The target is a bacterial fluoroacetyl-CoA-specific thioesterase-like domain-containing protein.

Target sequence: MDGILRVKVGDKGVAQLVVGDEHLAGRFMENTVEALSTPSLINLMNVACVEAVKGGLPEGWVTVSTQVDVKHLAATPKGMTVTASATLVSVEGLRLTFQVEAYDEVEKVGEGFIVRFALDPVKFNESLKRRKPVKASVAD

Starting minibinder: SDDDDDEELLQLFLDTIQAAIENGNGTREIIEQDFRFYFLHRGGDVSEATIEYFLNIFEEAMADPNLSASEIREILSVRIREFLASQ

Computed backbone of the complex, before any changes:
């Protein structure tokens, strides 16, 4: 069975957010700046990666990130739009590598690479539960 | 069936490894990521010793100038099947 993924190098995805309270550094850290948090930027970039390969995965399959190598280059205040884009630059079986970048309304605010693996989440979740069972809690 | 799904997963993993070798990306770092993901996705208990065992097999095979990517794939296929049969 050749090529279970229907994706190609050059496939692109885009994602946007308007910076709200839920995206600010203060959501995650105390006594910090009032700007888009790095975790929120990375999440937006991951969403762009998902959009880039949308429709190219087997039914019910997803991708998950396994490596994130991203620089957060500039701060973005609440109320501003941030746009992330992802370009698929390598397809090696189930391993997908994306070049990512992001801009706010003023300048580039991030760039880097993300590696994601395609997988069947049903099989993965079953495997994870078997490998790392969670101890039963005392029932109410 | 679960056996057909497991066989398909092994072939997809071996495809991933072979593609990396053919593209000049068959480094220990990249292939370690592939092994970790395969065993996590496929299931079962996998120790750091098991990952190291397979990485050493991979590196020995890569050091042999007479082995093609497809031959290295086959070596890994044989050794993975032996391991799975022993569990």
């Amino acid at each position: 069975m050749d090529g279970i993924l229907r994706v190609k190098v050059g496939d692109k995805g885009v994602a946007q957010l308007v910076v709200g309270d839920e995206h600010l550094a203060g959501r995650f850290m105390e006594n910090t700046v009032e700007a888009l948090s790095t975790p929120s930027l990375i999440n937006l970039m991951n969403v762009a990666c998902v959009e880039a390969v949308k429709g190219g995965l087997p039914e019910g399959w997803v991708t998950v990130s396994t490596q994130v190598d991203v620089k957060h280059l500039a701060a973005t205040p609440k109320g501003m739009t941030v746009t992330a884009s992802a370009t698929l630059v390598s397809v090696e079986g189930l391993r997908l590598t994306f070049q990512v970048e992001a801009y706010d309304e003023v300048e580039k605010v991030g760039e880097g690479f993300i590696v994601r693996f395609a997988l069947d989440p049903v099989k993965f979740n079953e495997s994870l539960k078997r490998r790392k069972p969670v101890k039963a809690s005392v029932a109410d | 069936s679960d056996d057909d799904d497991d066989e398909e997963l092994l072939q997809l993993f071996l495809d991933t490894i072979q593609a990396a070798i053919e593209n000049g990306n068959g480094t220990r770092e990249i292939i370690e990521q592939d092994f970790r993901f395969y065993f996590l996705h496929r299931g079962g208990d996998v120790s750091e010793a098991t990952i190291e065992y397979f990485l050493n097999i991979f590196e020995e095979a890569m050091a042999d100038p007479n082995l093609s990517a497809s031959e290295i794939r086959e070596i890994l296929s044989v050794r993975i099947r032996e391991f799975l049969a022993s569990q």

All structures and binding effects here are computed and await testing at the bench.

Round 1 brings H41Q and R42V to the binder's second helix: binding is predicted to improve over the starting design. H41 rests against target L119 and F124 and hydrogen bonds to the D120 backbone, whereas Q41 bonds through its own backbone to target S127. Position 42 only grazes the target either way. New links from binder D5 to target K123 and binder L40 to target R131 may contribute. This variant becomes the current lead.

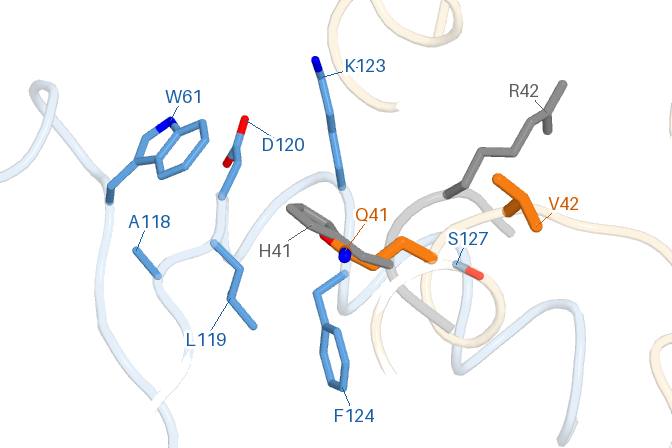
H41Q and R42V near target L119, F124 and S127, with old side chains in gray, new ones in orange and target residues in blue. Dashes in these pictures mark polar contacts in a single prediction; the discussion ignores those that don't recur across predictions.

In round 2, it would seem that T16Q and A20N, in the first helix, leave predicted affinity much lower. In the lead, T16 hydrogen bonds to the backbone of target L94 and sits against R95, while A20 hardly reaches the target. The variant cannot be placed reliably, perhaps because glutamine is too long for threonine's niche. Both mutations are dropped.

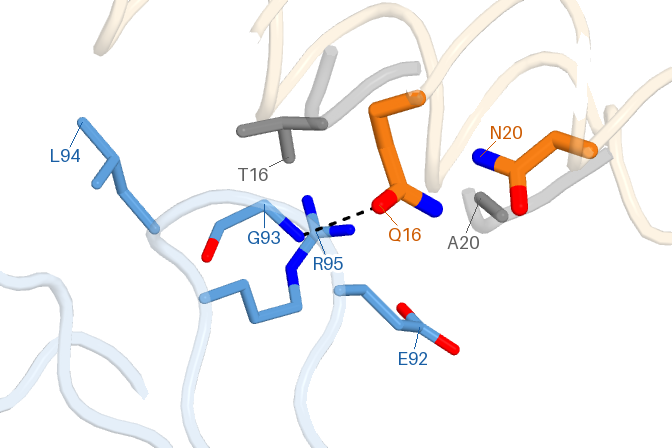
T16Q and A20N beside target E92, L94 and R95.

Upon L12F, Q33L and D34S in round 3, the complex is predicted to form far less readily. L12 normally nestles against target I4 and L94, Q33 hydrogen bonds to target T66 and Q67, and D34 forms a salt bridge with target R95. With all three changed, no dependable binding mode emerges, and the lead stands.

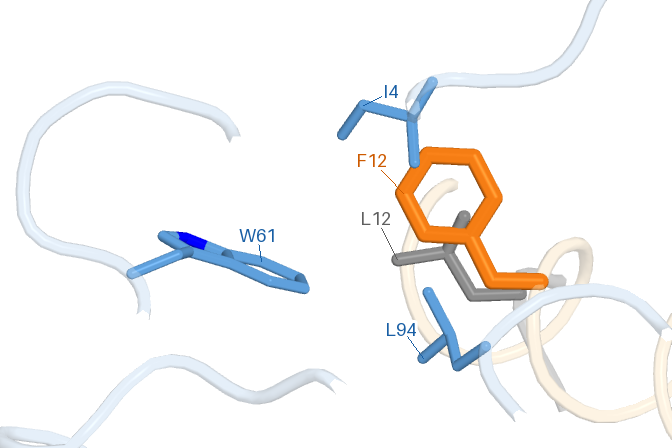
L12F beside target I4, W61 and L94.

Under D5E and F37I in round 4, the modelled interface becomes stronger. In the second helix, I37 lies against target T66 and F117, where F37 met F117 and L119, so a compact hydrophobic group appears sufficient. In the first helix, E5 gives up the salt bridge to target K123, and binder D6 takes it over. Binder Q41 also gains contact with target L119. Both mutations are kept.

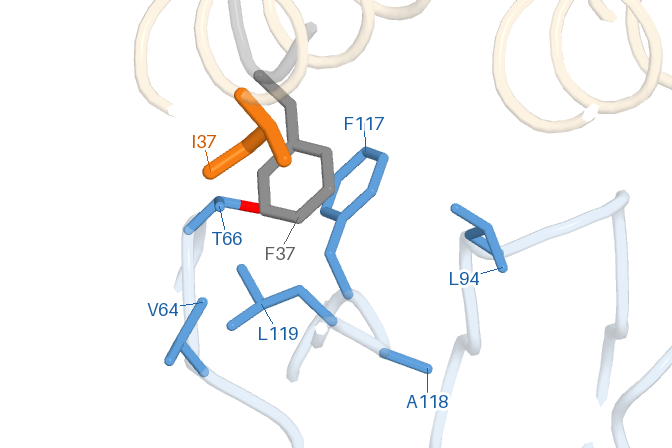
F37I beside target T66, F117 and L119.

Round 5 tries D6E, D15E and E29K: predicted binding deteriorates sharply versus the current lead. E6 keeps its charge but loses the salt bridge to target K123, a reminder that reach matters too. E15 newly touches target G93, position 29 still has no steady partner, and binder I30 loses contact with target R95. None is retained.

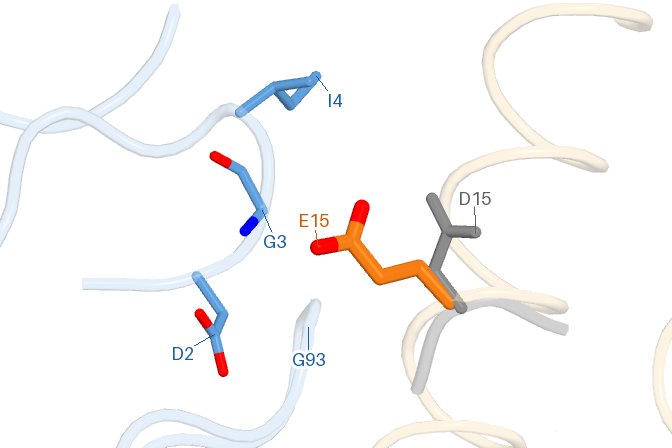
D15E near target I4 and G93.

In round 6, N23P, Q33S and G44A appear to leave computed affinity much lower. P23 loses a hydrogen bond to target E92, and proline may also strain the first helix. The short S33 no longer bonds to target T66 and Q67. A new backbone bond from A44, in a binder loop, to target R131 apparently cannot compensate, and the lead is unchanged.

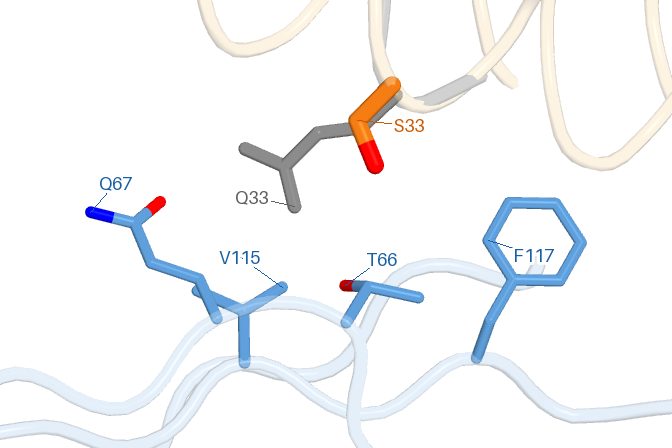
Q33S beside target T66, Q67 and F117.

Upon L12W, T16Y and D34W in round 7, the complex is expected to form far less readily. Large rings replace the leucine against target I4, W61 and L94, the threonine bonded to target L94, and the aspartate paired with target R95. Crowding is plausible, though there is no trustworthy structure to inspect. All are discarded.

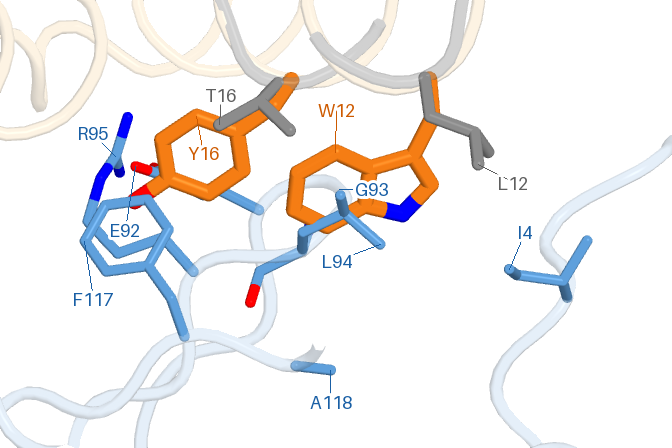
L12W and T16Y laid onto the earlier design's pose, near target I4, L94, R95 and F117.

Under L12V and D34L in round 8, the predicted interface becomes much weaker. Valine has less reach toward target I4, W61 and L94, and leucine cannot form a salt bridge with target R95. Either could explain why the binder finds no settled position. The lead stays.

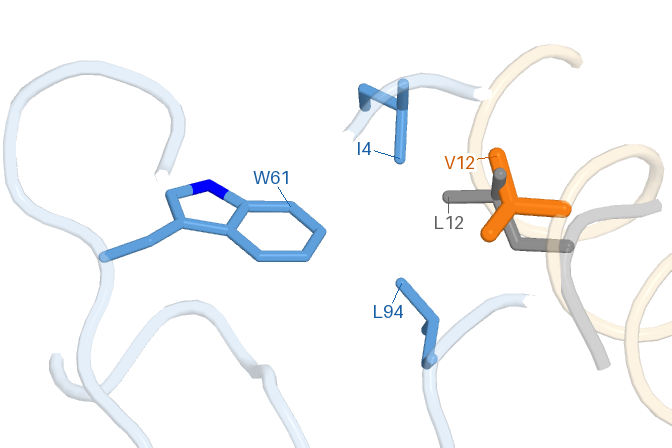
L12V facing target I4, W61 and L94.

Round 9 tests I37L and Q41H: modelled binding deteriorates greatly versus the current lead. L37 keeps target F117 but loses T66. H41 trades target F124 for W61 and D120, recovering its original hydrogen bond, while binder I30 parts from target R95. Other contacts are gained, so the size of the drop is not readily explained. Neither mutation is kept.

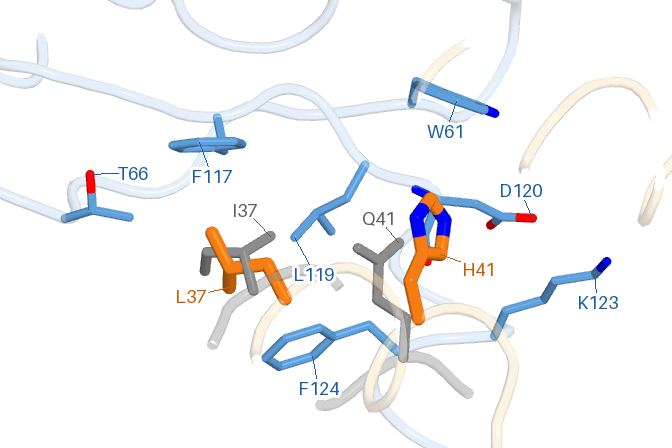
Q41H and I37L among target T66, F117, L119 and F124.

In round 10, it would seem that L12I, I30L and L40K leave predicted affinity far lower. The first two reshape side chains that touch the target's I4, W61 and L94 patch and its R95, respectively. The third puts a charge where leucine meets target F124, a probable mismatch. The variant's placement is uncertain, and it is set aside.

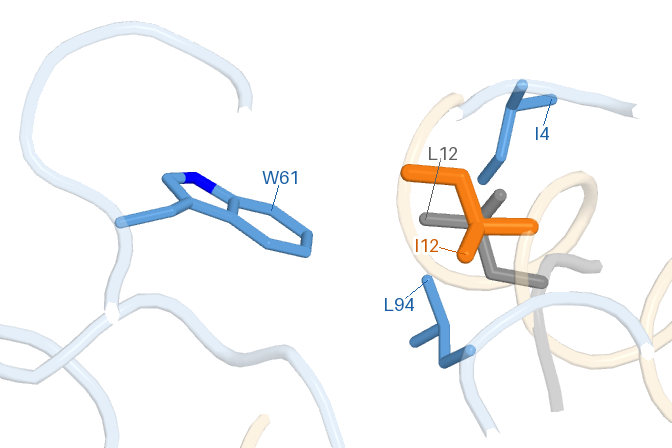
L12I near target I4, W61 and L94.

Upon F13H, I30T and Q33I in round 11, the complex is predicted to form more readily. H13 reaches target L94, whereas F13 had no steady contact, and T30 still leans on target R95. I33 exchanges glutamine's hydrogen bonds for packing against target T66 as well as F117, suggesting that this strand surface welcomes a branched nonpolar group. Binder T16 also gains contact with target F117. All three join the lead.

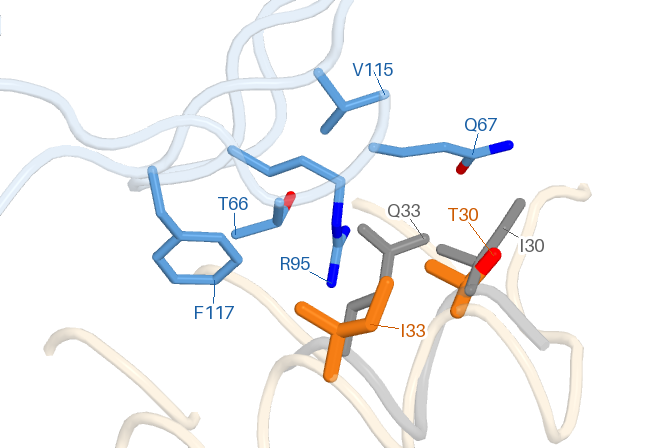
Q33I and I30T beside target T66, R95 and F117.

Under A19Y, N23K and L40H in round 12, the computed interface becomes weaker. Y19 spreads from target E92 onto D2 and G93. K23 gains a salt bridge to target D2 and a bond to the V91 backbone, but loses the hydrogen bond to E92. H40 gives up target L128 and bonds to S127 and R131. Such polar contacts may not repay the cost of shedding water, and the lead holds.

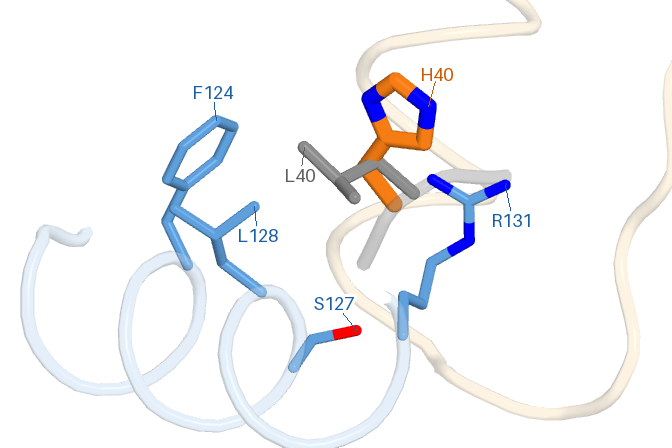
L40H beside target F124, S127, L128 and R131.

Round 13 introduces A20R and L40W: predicted binding falls steeply versus the current lead. Unlike alanine, R20 forms a salt bridge with target E92, but it also approaches the like-charged R95, whose bridge to binder D34 disappears. W40 keeps target F124 but loses L128 and R131. Repulsion and bulk may both be at work, and neither mutation survives.

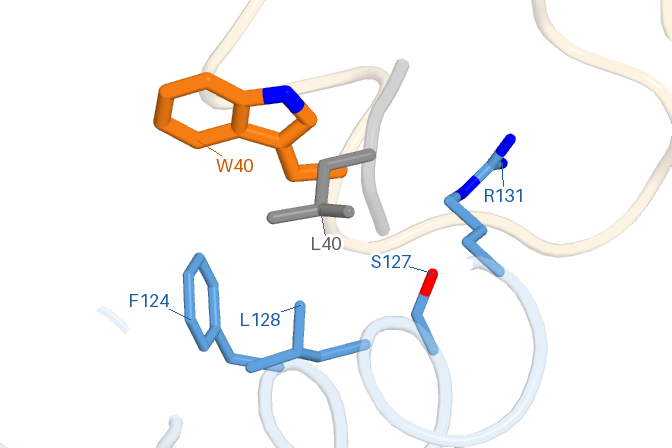
L40W near target F124, L128 and R131.

In round 14, T16S, Q18E and A19S seem to leave modelled affinity lower. S16 keeps the bond to target L94 and adds others, yet no longer packs against target R95 and F117, which hints that threonine's methyl group matters. S19 adds a contact with target M1, and position 18 stays out of the interface. The lead remains.

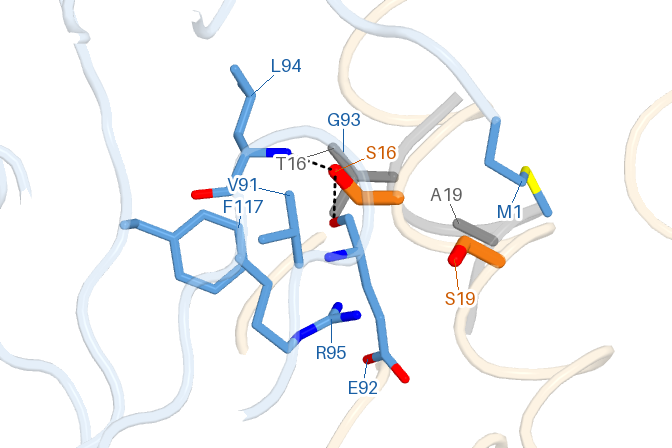
T16S and A19S near target E92, L94, R95 and F117.

Upon D6P and L12I in round 15, the complex is expected to form much less readily. I12 holds target I4 and L94 but loses W61. P6 cannot form the salt bridge to target K123, and binder L9 also leaves that lysine, although binder E5 now pairs with it. Proline may additionally disturb the helix. Both are dropped.

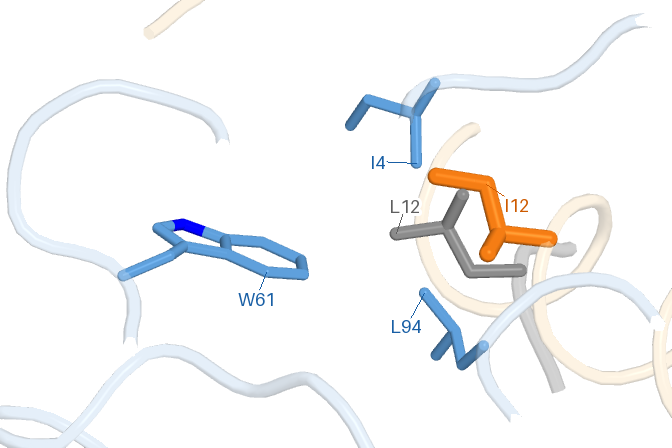
L12I alongside target I4, W61 and L94.

Under D6H and T16Y in round 16, the predicted interface becomes far weaker. Histidine removes the negative charge facing target K123, and tyrosine probably overfills threonine's place by target L94, R95 and F117. No convincing complex results, so the lead is retained.

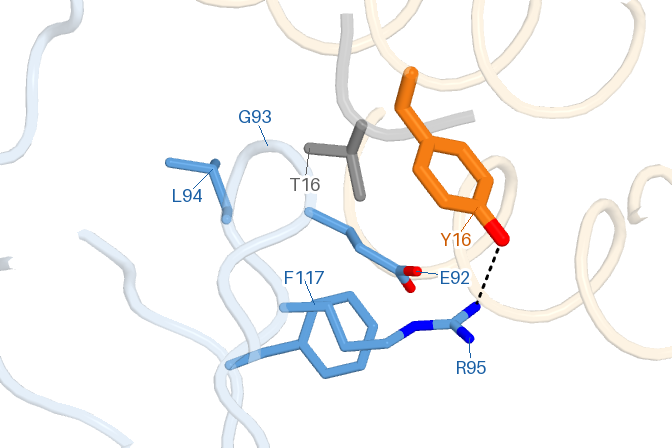
T16Y beside target L94, R95 and F117.

Round 17 combines L9F, T16N and Q18M: computed binding deteriorates severely versus the current lead. In the lead, L9 touches target K123 and Q18 has no steady partner. Asparagine may fail to reproduce the way T16 both bonds and packs around target L94 and R95, but the variant's placement is too uncertain to tell. None is carried forward.

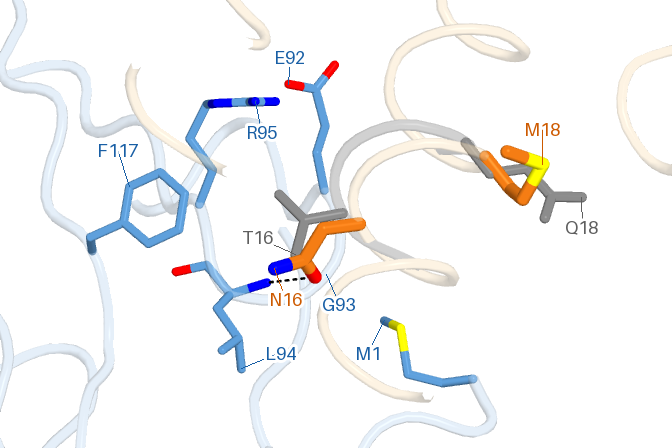
T16N and Q18M near target M1, L94 and R95.

In round 18, it would seem that N25K, T30Y and Q41L leave predicted affinity higher. Loop residue K25 relinquishes a hydrogen bond to target E92, while Y30 supplies one and lies against both E92 and R95, where threonine met only R95. L41 keeps glutamine's contacts with target F124 and S127, and its nonpolar side chain may suit the aromatic ring better. All three are adopted.

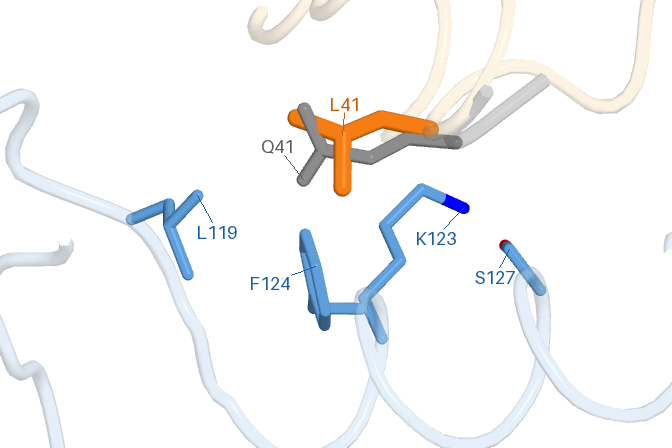
Q41L beside target L119, F124 and S127.

The best design, predicted to bind far better than the start, carries D5E, F13H, N25K, I30Y, Q33I, F37I, H41L and R42V.

Final sequence: SDDDEDEELLQLHLDTIQAAIENGKGTREYIEIDFRIYFLLVGGDVSEATIEYFLNIFEEAMADPNLSASEIREILSVRIREFLASQ

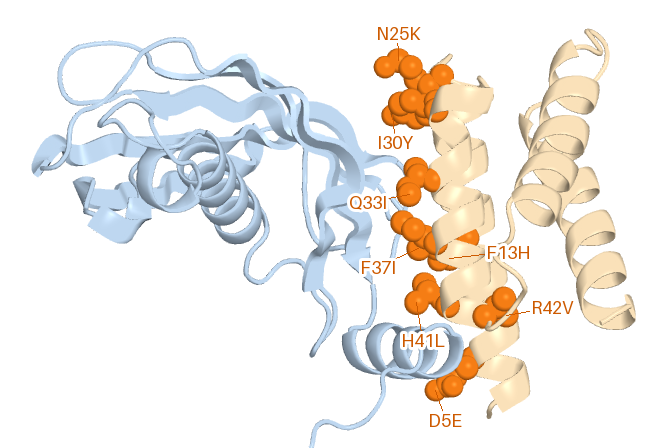
The whole final complex, with the target in pale blue, the binder in pale orange and side chains that differ from the start as orange spheres.

The predictions favor a binder that combines moderately sized hydrophobic side chains with a few well-placed polar ones, although every round changes several residues and individual preferences are therefore inferences. In the binder's first helix, they favor leucine at 12 against target I4 and L94, with H13 alongside, threonine at 16 to bond to the target L94 backbone, and A19 and N23 facing target E92. In the second helix, they favor tyrosine at 30 across target E92 and R95, aspartate at 34 to pair with target R95, isoleucines at 33 and 37 over target F117, and leucines at 40 and 41 against the target helix bearing F124.

The predictions disfavor reshaping binder L12, lengthening or trimming T16, removing the charge at 34, and placing charged or aromatic groups at 40. Variants with proline in the first helix or an arginine beside target R95 also fare poorly, as do those replacing binder D6, even though its salt bridge is absent from the final model. Extra hydrogen bonds and salt bridges are no assurance of better predicted binding when existing contacts are lost in exchange.